The target is a ParB/Sulfiredoxin domain-containing protein.

Target sequence: MAKKWKTTEKVIKKFQEKYKDKAATTLGAVLKDVDPQKIIAINESYDYPSILNDYKMGILKESVEKNGWTNERPDGIYLIELPNGDLLVGGMGNHRAVLAKELGIPSIKASVGLVKFL

Starting nanobody, numbered sequentially along its chain: EVQLVESGGGLVQPGGSLTLSCAASGFTISDYSMAWYRQAPGKKRELVAGITRSGSTAYMDSVKGRFTISRDNAKNSVYLQMNSLRAEDTAVYYCAATRSRVMFIPGLFDYWGQGTLVTVSS

Predicted structure:
Amino acid sequence: MAKKWKTTEKVIKKFQEKYKDKAATTLGAVLKDVDPQKIIAINESYDYPSILNDYKMGILKESVEKNGWTNERPDGIYLIELPNGDLLVGGMGNHRAVLAKELGIPSIKASVGLVKFL
Amino acid sequence: EVQLVESGGGLVQPGGSLTLSCAASGFTISDYSMAWYRQAPGKKRELVAGITRSGSTAYMDSVKGRFTISRDNAKNSVYLQMNSLRAEDTAVYYCAATRSRVMFIPGLFDYWGQGTLVTVSS
């Protein structure tokens, strides 16, 4: 299974163009269980695969090795959900999203904001 | 240094009105879409209103018809006129700026103010 990542900001730009700049927001963030394989994008400040080897990822990998996937502070993973069901990291949770997908974690808890047109 | 500074918050009775102001410095708002968010104690920050670079506005259903967002690019400022205030409008109100044209999504905002408290109470 290919581990391909898009850029959240580029996906959002294409979404805006497709819908002729209709204004949108997220409905309030809802904590829920997410399949990491449906998370398709990380923020442009990070690059795949180099994010797998940065300092913050090293700390996260060590914690997961010791404790397993714990879902601590799930509101620290914020995902934008597009109408088609695609999930994008929206400013927080880039390392956890990438690692969960890389490790094949079947389900993680995250804050999810569904895009709604205004 | 980039700053957004909110003002105009305070104590108001139900049914009353307040005008919030947001003054920007260190950047020019003309290239930004602007928004007001609010956060009540123990609740998540939520969008109140947004205004695009071109002046198009959008509102959450809970404030539609009662609140009006506006911008004045010459004064580098954004406003929120709040009418018919209710107890549920009690919150800290934040001004925010994004380079996104129309997506008012918390993770996409570049700048946030420190907030101004609005209390609606008898």
């Amino acid at each position: 299974m290919a581990k391909k990542w898009k850029t959240t900001e580029k996906v959002i730009k294409k979404f805006q163009e497709k819908y002729k700049d209709k204004a949108a927001t997220t409905l309030g963030a809802v904590l829920k269980d997410v399949d990491p394989q449906k998370i398709i994008a990380i923020n442009e400040s990070y690059d795949y695969p180099s994010i797998l080897n940065d300092y913050k990822m090293g700390i996260l990998k060590e914690s997961v090795e010791k404790n397993g996937w714990t879902n601590e502070r799930p509101d620290g993973i914020y995902l934008i959900e597009l109408p088609n069901g695609d999930l994008l990291v929206g400013g927080m949770g880039n390392h956890r999203a990438v690692l969960a997908k890389e490790l094949g974690i079947p389900s993680i808890k995250a804050s999810v904001g569904l895009v709604k047109f205004l | 240094e980039v700053q957004l500074v909110e003002s105009g918050g305070g104590l108001v009775q139900p049914g009353g009105s307040l005008t919030l102001s947001c003054a920007a410095s260190g950047f020019t708002i003309s290239d930004y879409s602007m928004a007001w968010y609010r956060q009540a104690p123990g609740k998540k920050r939520e969008l109140v209103a947004g205004i695009t670079r071109s002046g198009s506005t959008a509102y959450m259903d809970s404030v539609k018809g009662r609140f009006t967002i506006s911008r004045d690019n010459a004064k580098n400022s954004v406003y929120l006129q709040m009418n018919s205030l209710r107890a549920e409008d009690t919150a800290v109100y934040y001004c925010a700026a994004t380079r996104s044209r129309v997506m008012f999504i918390p993770g996409l905002f570049d700048y946030w103010g420190q907030g101004t408290l609005v209390t609606v109470s008898s």

All structures and outcomes described here come from computation, and none has been measured in an experiment.

What happens with leucine in place of Met103, in the binder's CDR3 loop?

Prediction: The variant is far less likely to bind, by the model. Met103 only grazes the target's Ala24, yet with leucine the nanobody can no longer be placed with confidence. So light a contact does not explain so large an effect. The starting design remains the reference, the best design so far.

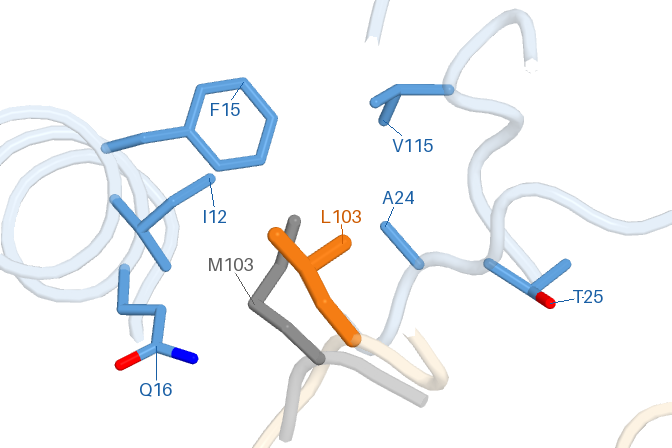
Leucine in place of Met103 near the target's Ile12, Phe15, Gln16 and Ala24, with the old side chain gray, the new one orange and target residues blue. The close-ups each come from a single predicted structure, whose polar contacts are dashed; some don't hold up in repeat predictions, and the text doesn't count them.

What about serine in place of Val102, one position earlier in the loop?

Prediction: The calculation favors it. Valine simply rests against the target's Gln16. Serine hydrogen-bonds to Gln16 through both side chain and backbone, bonds to the backbone of the target's Asp21, and pairs backbone to backbone with its Ala24. The binder's Met103 also gains a backbone hydrogen bond to Gln16. A small hydroxyl-bearing residue seems to suit this polar patch, and the variant becomes the reference.

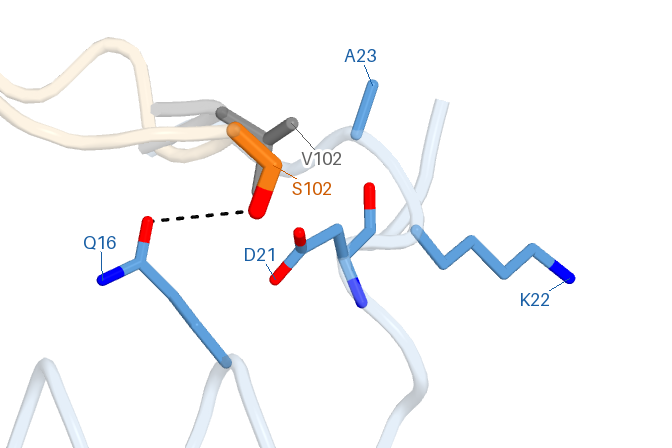
Serine in place of Val102, with the target's Gln16, Asp21, Lys22 and Ala23.

How does the binder fare with glutamine in place of Leu108, further along CDR3?

Prediction: It is strongly disfavored by the calculation. Leucine lightly brushes Glu9 and Ile12 on the target's helix, and the glutamine variant has no reliable modelled position on the target. The nonpolar side chain may help support the loop, although its faint contacts leave the cause open. Leu108 stays.

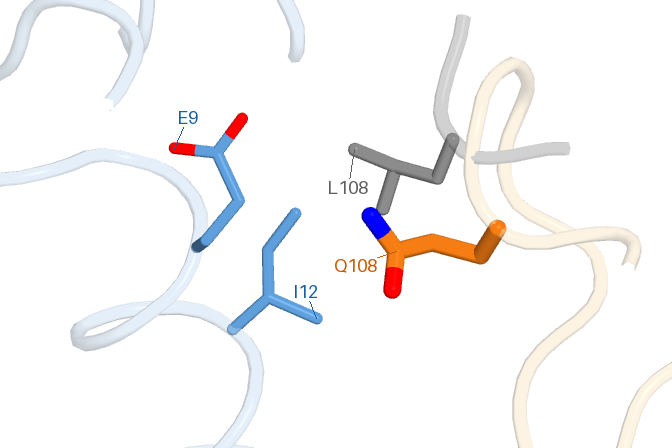
Glutamine in place of Leu108, beside the target's Glu9 and Ile12.

What follows from threonine in place of the binder's Ile105, also in CDR3?

Prediction: By the model, binding becomes much less likely. Isoleucine lies against the target's Thr26 and Ile80. Threonine keeps the Ile80 contact and hydrogen-bonds to the backbone of the target's Gly90, but the nanobody shifts, and its framework residue Leu47 moves from the target's Thr25 to Leu27. The new bond apparently cannot make up for lost nonpolar bulk, and the reference is unchanged.

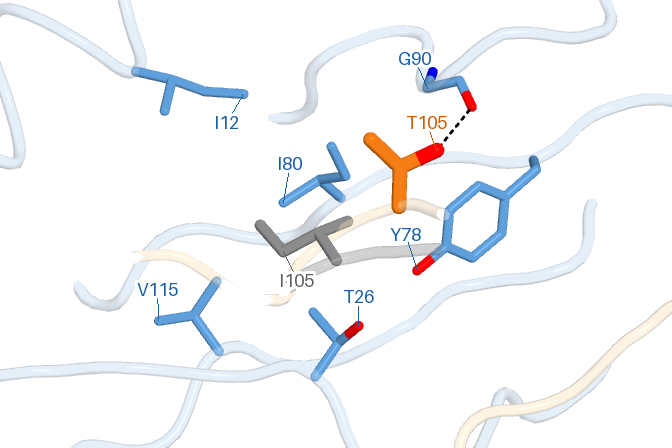
Threonine in place of Ile105, among the target's Ile12, Thr26, Ile80 and Gly90.

And glutamate in place of Pro106, the next CDR3 residue?

Prediction: This variant is more likely to bind, by the model. Proline makes only glancing contact with the target's Thr26 and Tyr78, and glutamate has no lasting partner on the target, so contacts do not account for the gain. A freer backbone or an exposed charge might contribute. Glu106 joins Ser102 in the new reference.

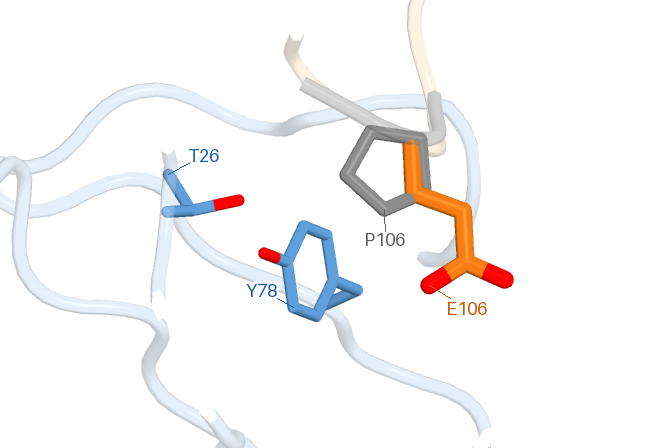
Glutamate in place of Pro106, with the target's Thr26 and Tyr78.

What does lysine do in place of the binder's Ser102?

Prediction: The substitution is disfavored by the calculation. Lysine retains the backbone hydrogen bonds to the target's Gln16 and Ala24, and reaches its Ala23 and the backbone of its Lys20. However, serine's side-chain bonds to Gln16 and Asp21 disappear, and the binder's Arg101 loses its salt bridge to that aspartate. These losses probably outweigh the new contacts, and Ser102 is kept.

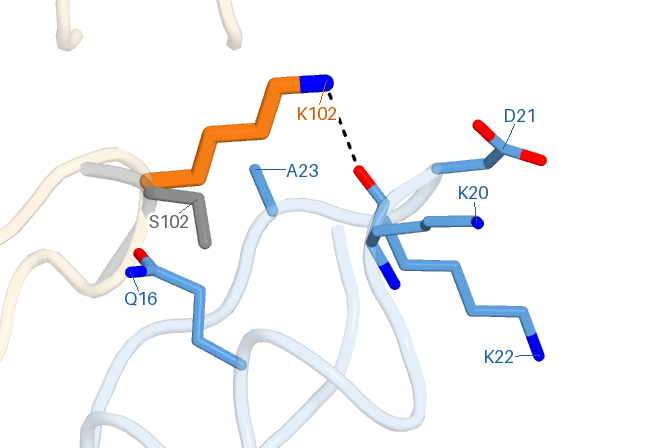
Lysine in place of Ser102, with the target's Gln16, Lys20, Asp21 and Ala23.

How does phenylalanine in place of the binder's Ile105 compare with the reference?

Prediction: The model rates it less likely to bind. The ring keeps isoleucine's contacts with the target's Thr26 and Ile80 and adds Ile12, Ala24, Thr25 and Val115. Meanwhile, the binder's Met103 loses its own contact with Val115 and its backbone bond to the target's Gln16. A larger residue can touch more of the target while apparently crowding its neighbors. Isoleucine stays.

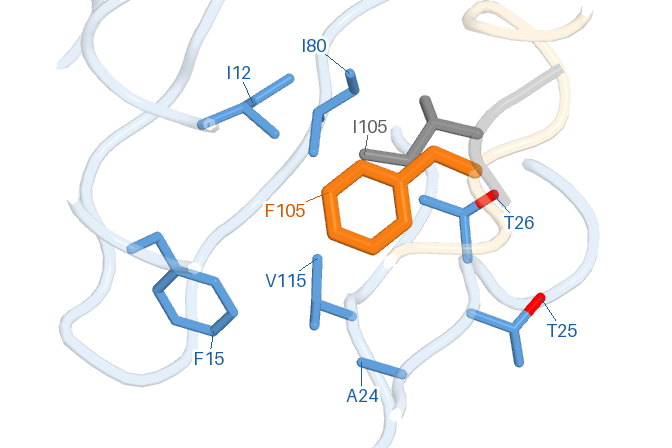
Phenylalanine in place of Ile105, among the target's Ile12, Thr26, Ile80 and Val115.

What is the effect of aspartate in place of Gly107 in CDR3?

Prediction: The calculation weighs heavily against it. Glycine just skims the target's Gly90 and Gly91, and with aspartate no trustworthy arrangement of the complex emerges. A carboxylate may be poorly accommodated near the target's nonpolar Ile80 and acidic Glu9. The substitution is dropped.

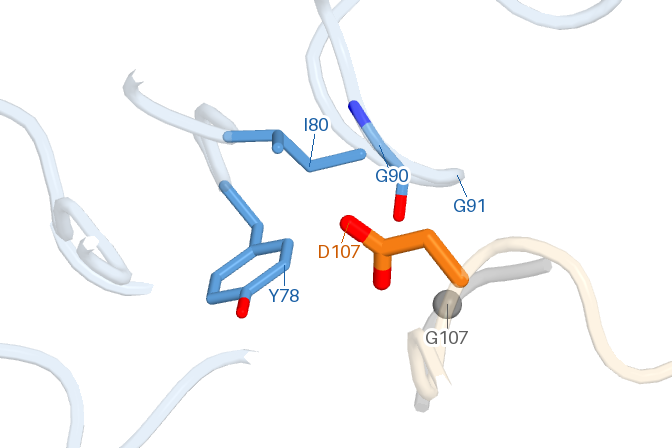
Aspartate in place of Gly107, laid onto the reference pose, with the target's Tyr78, Ile80, Gly90 and Gly91.

What is the effect of leucine in place of that same Gly107?

Prediction: The variant is far more likely to bind, by the model. Where glycine hardly reaches the target, leucine settles against its Glu9 and Gly90. The binder's Lys44 and Phe104 gain contacts with the target's Ala29 and Ala23, respectively, although Met103 gives up its Gln16 backbone bond and Val115 contact, and Ile105 leaves Ile80. Set beside the aspartate result, this suggests a space that welcomes nonpolar bulk. The reference now carries Ser102, Glu106 and Leu107.

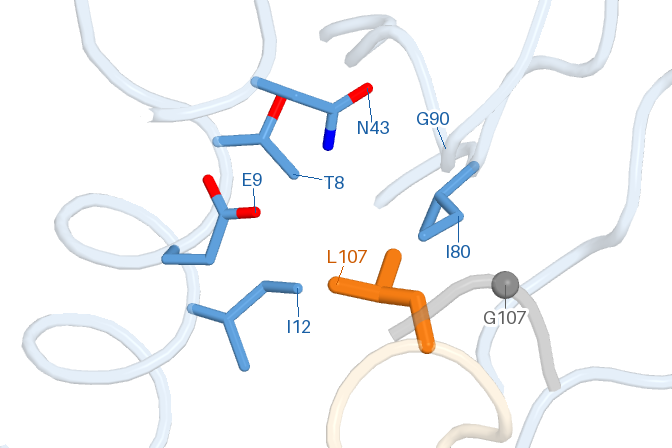
Leucine in place of Gly107, with the target's Glu9, Ile12, Ile80 and Gly90.

Where does asparagine in place of the binder's Met103 lead?

Prediction: It is sharply disfavored by the calculation. In the present reference, methionine nestles among the target's Ile12, Phe15, Gln16 and Ala24. Asparagine holds only Gln16, and the binder's Arg101 loses its packing against the target's Gln16 and Asp21. A short polar amide seems a poor match for this largely nonpolar surface between helix and strand. Met103 is retained.

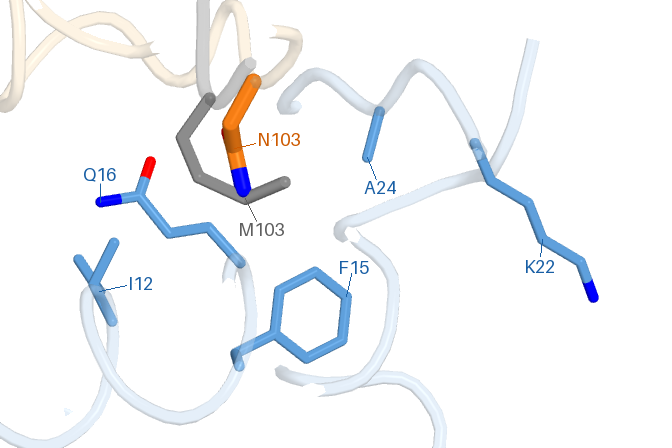
Asparagine in place of Met103, with the target's Ile12, Phe15, Gln16 and Ala24.

What happens with tyrosine in place of Phe104, in the middle of CDR3?

Prediction: Binding is much less likely, by the model. Phe104 leans on the target's Ala23 while its backbone hydrogen-bonds to Ala24 and Thr25 of the target's strand. With tyrosine, the model cannot settle on a bound position. The added hydroxyl may lack room or a partner, but there is no dependable structure to confirm this. The reference stands.

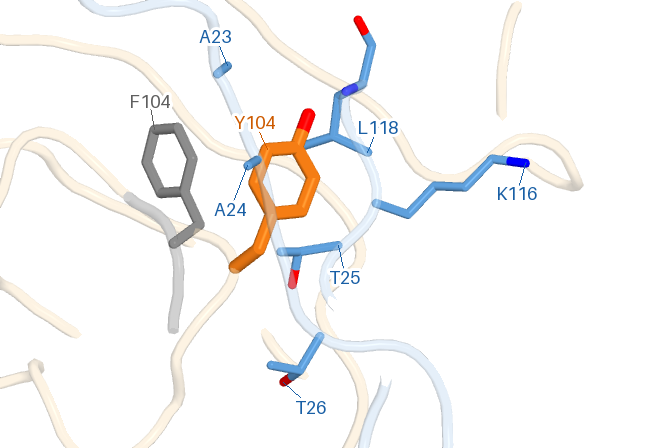
Tyrosine in place of Phe104, laid onto the reference pose, with the target's Ala23, Ala24, Thr25 and Leu118.

How about proline in place of Arg101, earlier in CDR3?

Prediction: The calculation disfavors it by a wide margin. Arginine lies against the target's Gln16 and Asp21, with a backbone hydrogen bond to the former and a salt bridge to the latter. Proline scarcely meets Gln16, and the binder's Ser102 loses its hydrogen bonds to both residues. Proline removes the charge and restricts the backbone, and either could disturb this polar network. Arg101 stays.

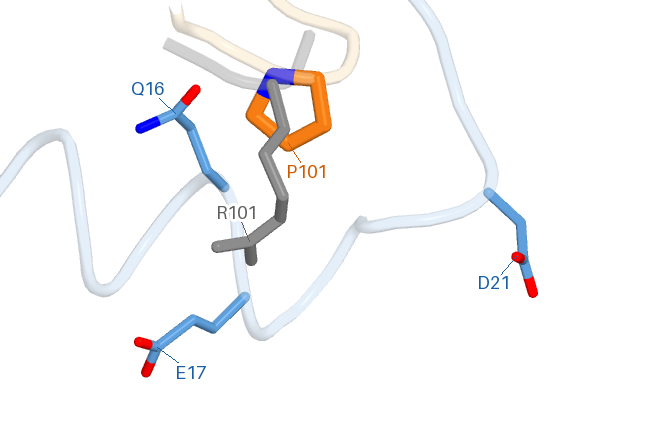
Proline in place of Arg101, with the target's Gln16, Glu17 and Asp21.

With Leu107 now in the binder, what does phenylalanine do in place of Ile105?

Prediction: This variant is far less likely to bind, by the model. Isoleucine here contacts the target's Ile12, Thr25 and Thr26. Phenylalanine keeps Ile12 but trades the threonines for Ile80 and Val115. Since the ring is also disfavored in the earlier background, where it does touch those threonines, its size or shape is the likelier problem. Ile105 is kept.

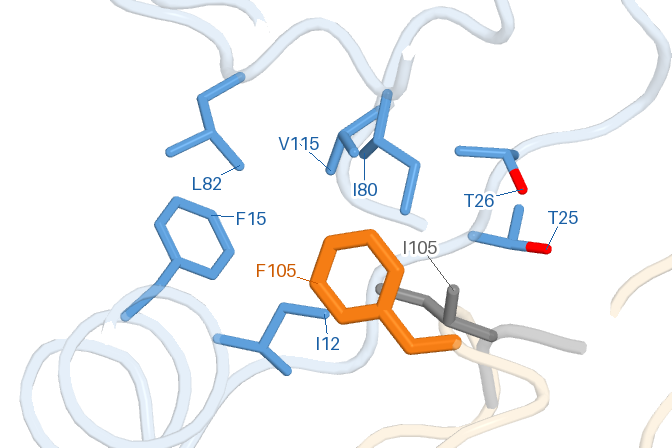
Phenylalanine in place of Ile105, with the target's Ile12, Thr25, Thr26, Ile80 and Val115.

What comes of leucine in place of the binder's Ser102?

Prediction: It is heavily disfavored by the calculation. Leucine lies along the target's Asp21, Lys22 and Ala23 and preserves the backbone pairing with Ala24, but serine's hydrogen bonds to Gln16 and Asp21 are gone. As with lysine, the binder's Arg101 loses its salt bridge. Valine, lysine and leucine all trail serine, which points to the value of its small size and hydroxyl. Serine remains.

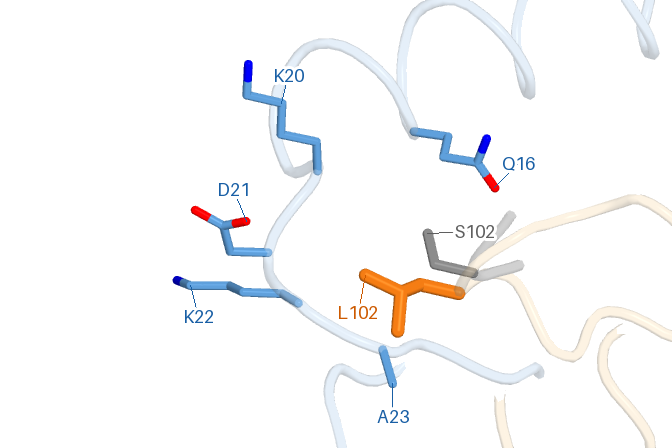
Leucine in place of Ser102, with the target's Gln16, Asp21, Lys22 and Ala23.

How does the design respond to methionine in place of the binder's Phe104?

Prediction: The model makes it much less likely to bind. Phenylalanine sits along the target's Ala23, Ala24 and Thr25, whereas the methionine variant yields no convincing complex. Methionine could in principle make the same backbone bonds, so this result and the tyrosine one suggest that the plain aromatic ring helps position the loop. Phe104 is retained.

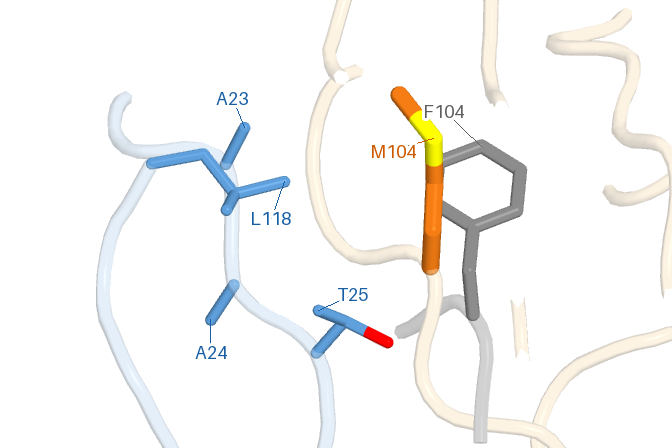
Methionine in place of Phe104, with the target's Ala23, Ala24, Thr25 and Leu118.

What about tyrosine in place of the binder's Met103?

Prediction: The calculation disfavors it. Tyrosine keeps methionine's contacts with the target's Phe15, Gln16 and Ala24 and adds a backbone bond to Gln16, but loses Ile12. The binder's Arg101 and Lys44 lose packing too. With leucine and asparagine also disfavored, methionine's long, flexible, unbranched shape may matter alongside its nonpolar character. The reference is unchanged.

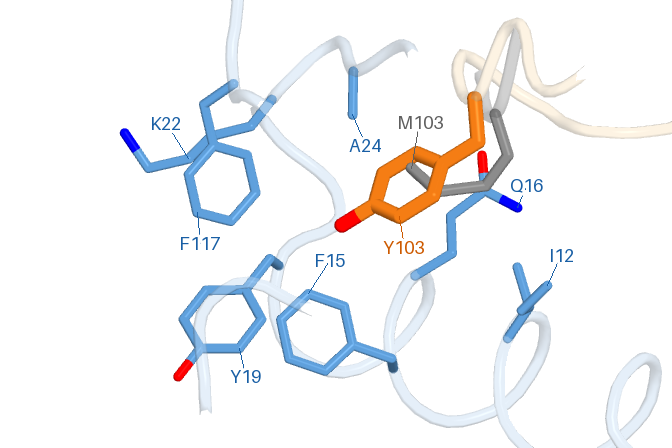
Tyrosine in place of Met103, with the target's Ile12, Phe15, Gln16 and Ala24.

The best design overall carries serine in place of Val102, glutamate in place of Pro106 and leucine in place of Gly107. By the model, it is far more likely to bind than the starting nanobody, and its interface is predicted with confidence.

Final sequence: EVQLVESGGGLVQPGGSLTLSCAASGFTISDYSMAWYRQAPGKKRELVAGITRSGSTAYMDSVKGRFTISRDNAKNSVYLQMNSLRAEDTAVYYCAATRSRSMFIELLFDYWGQGTLVTVSS

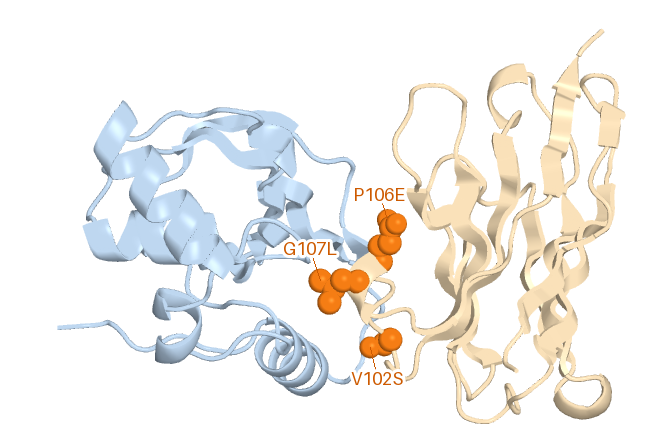
The whole final complex, with the target pale blue, the binder pale orange and the substituted Ser102, Glu106 and Leu107 side chains as orange spheres.

What, then, does this target want from a binder? The predictions favor an interface carried by CDR3, beginning with a polar stretch. Ser100, a positively charged Arg101 and a small, hydrogen-bonding Ser102 together engage the target's Gln16 and Asp21, while the backbone at binder positions 102 and 104 pairs with the target's strand at Ala24.

Beyond that stretch, they favor nonpolar side chains of particular shapes: flexible methionine at 103 against the target's Ile12 and Phe15, phenylalanine at 104 by its Ala23, isoleucine at 105 between its helix and strand, and leucine at 107 against its Glu9 and Gly90. Glutamate is preferred to proline at 106, and leucine to glutamine at 108, for reasons the contacts leave unclear. The binder's Lys44, Leu47, Ala58 and Met60 add contacts outside CDR3, but their preferences are untested.

The predictions argue against proline at 101, larger side chains at 102, small polar residues or aromatic rings at 103 and 105, and aspartate at 107. Even conservative substitutions, such as leucine at 103 or tyrosine at 104, are strongly disfavored, and additional contacts alone do not make a variant more likely to bind in the model.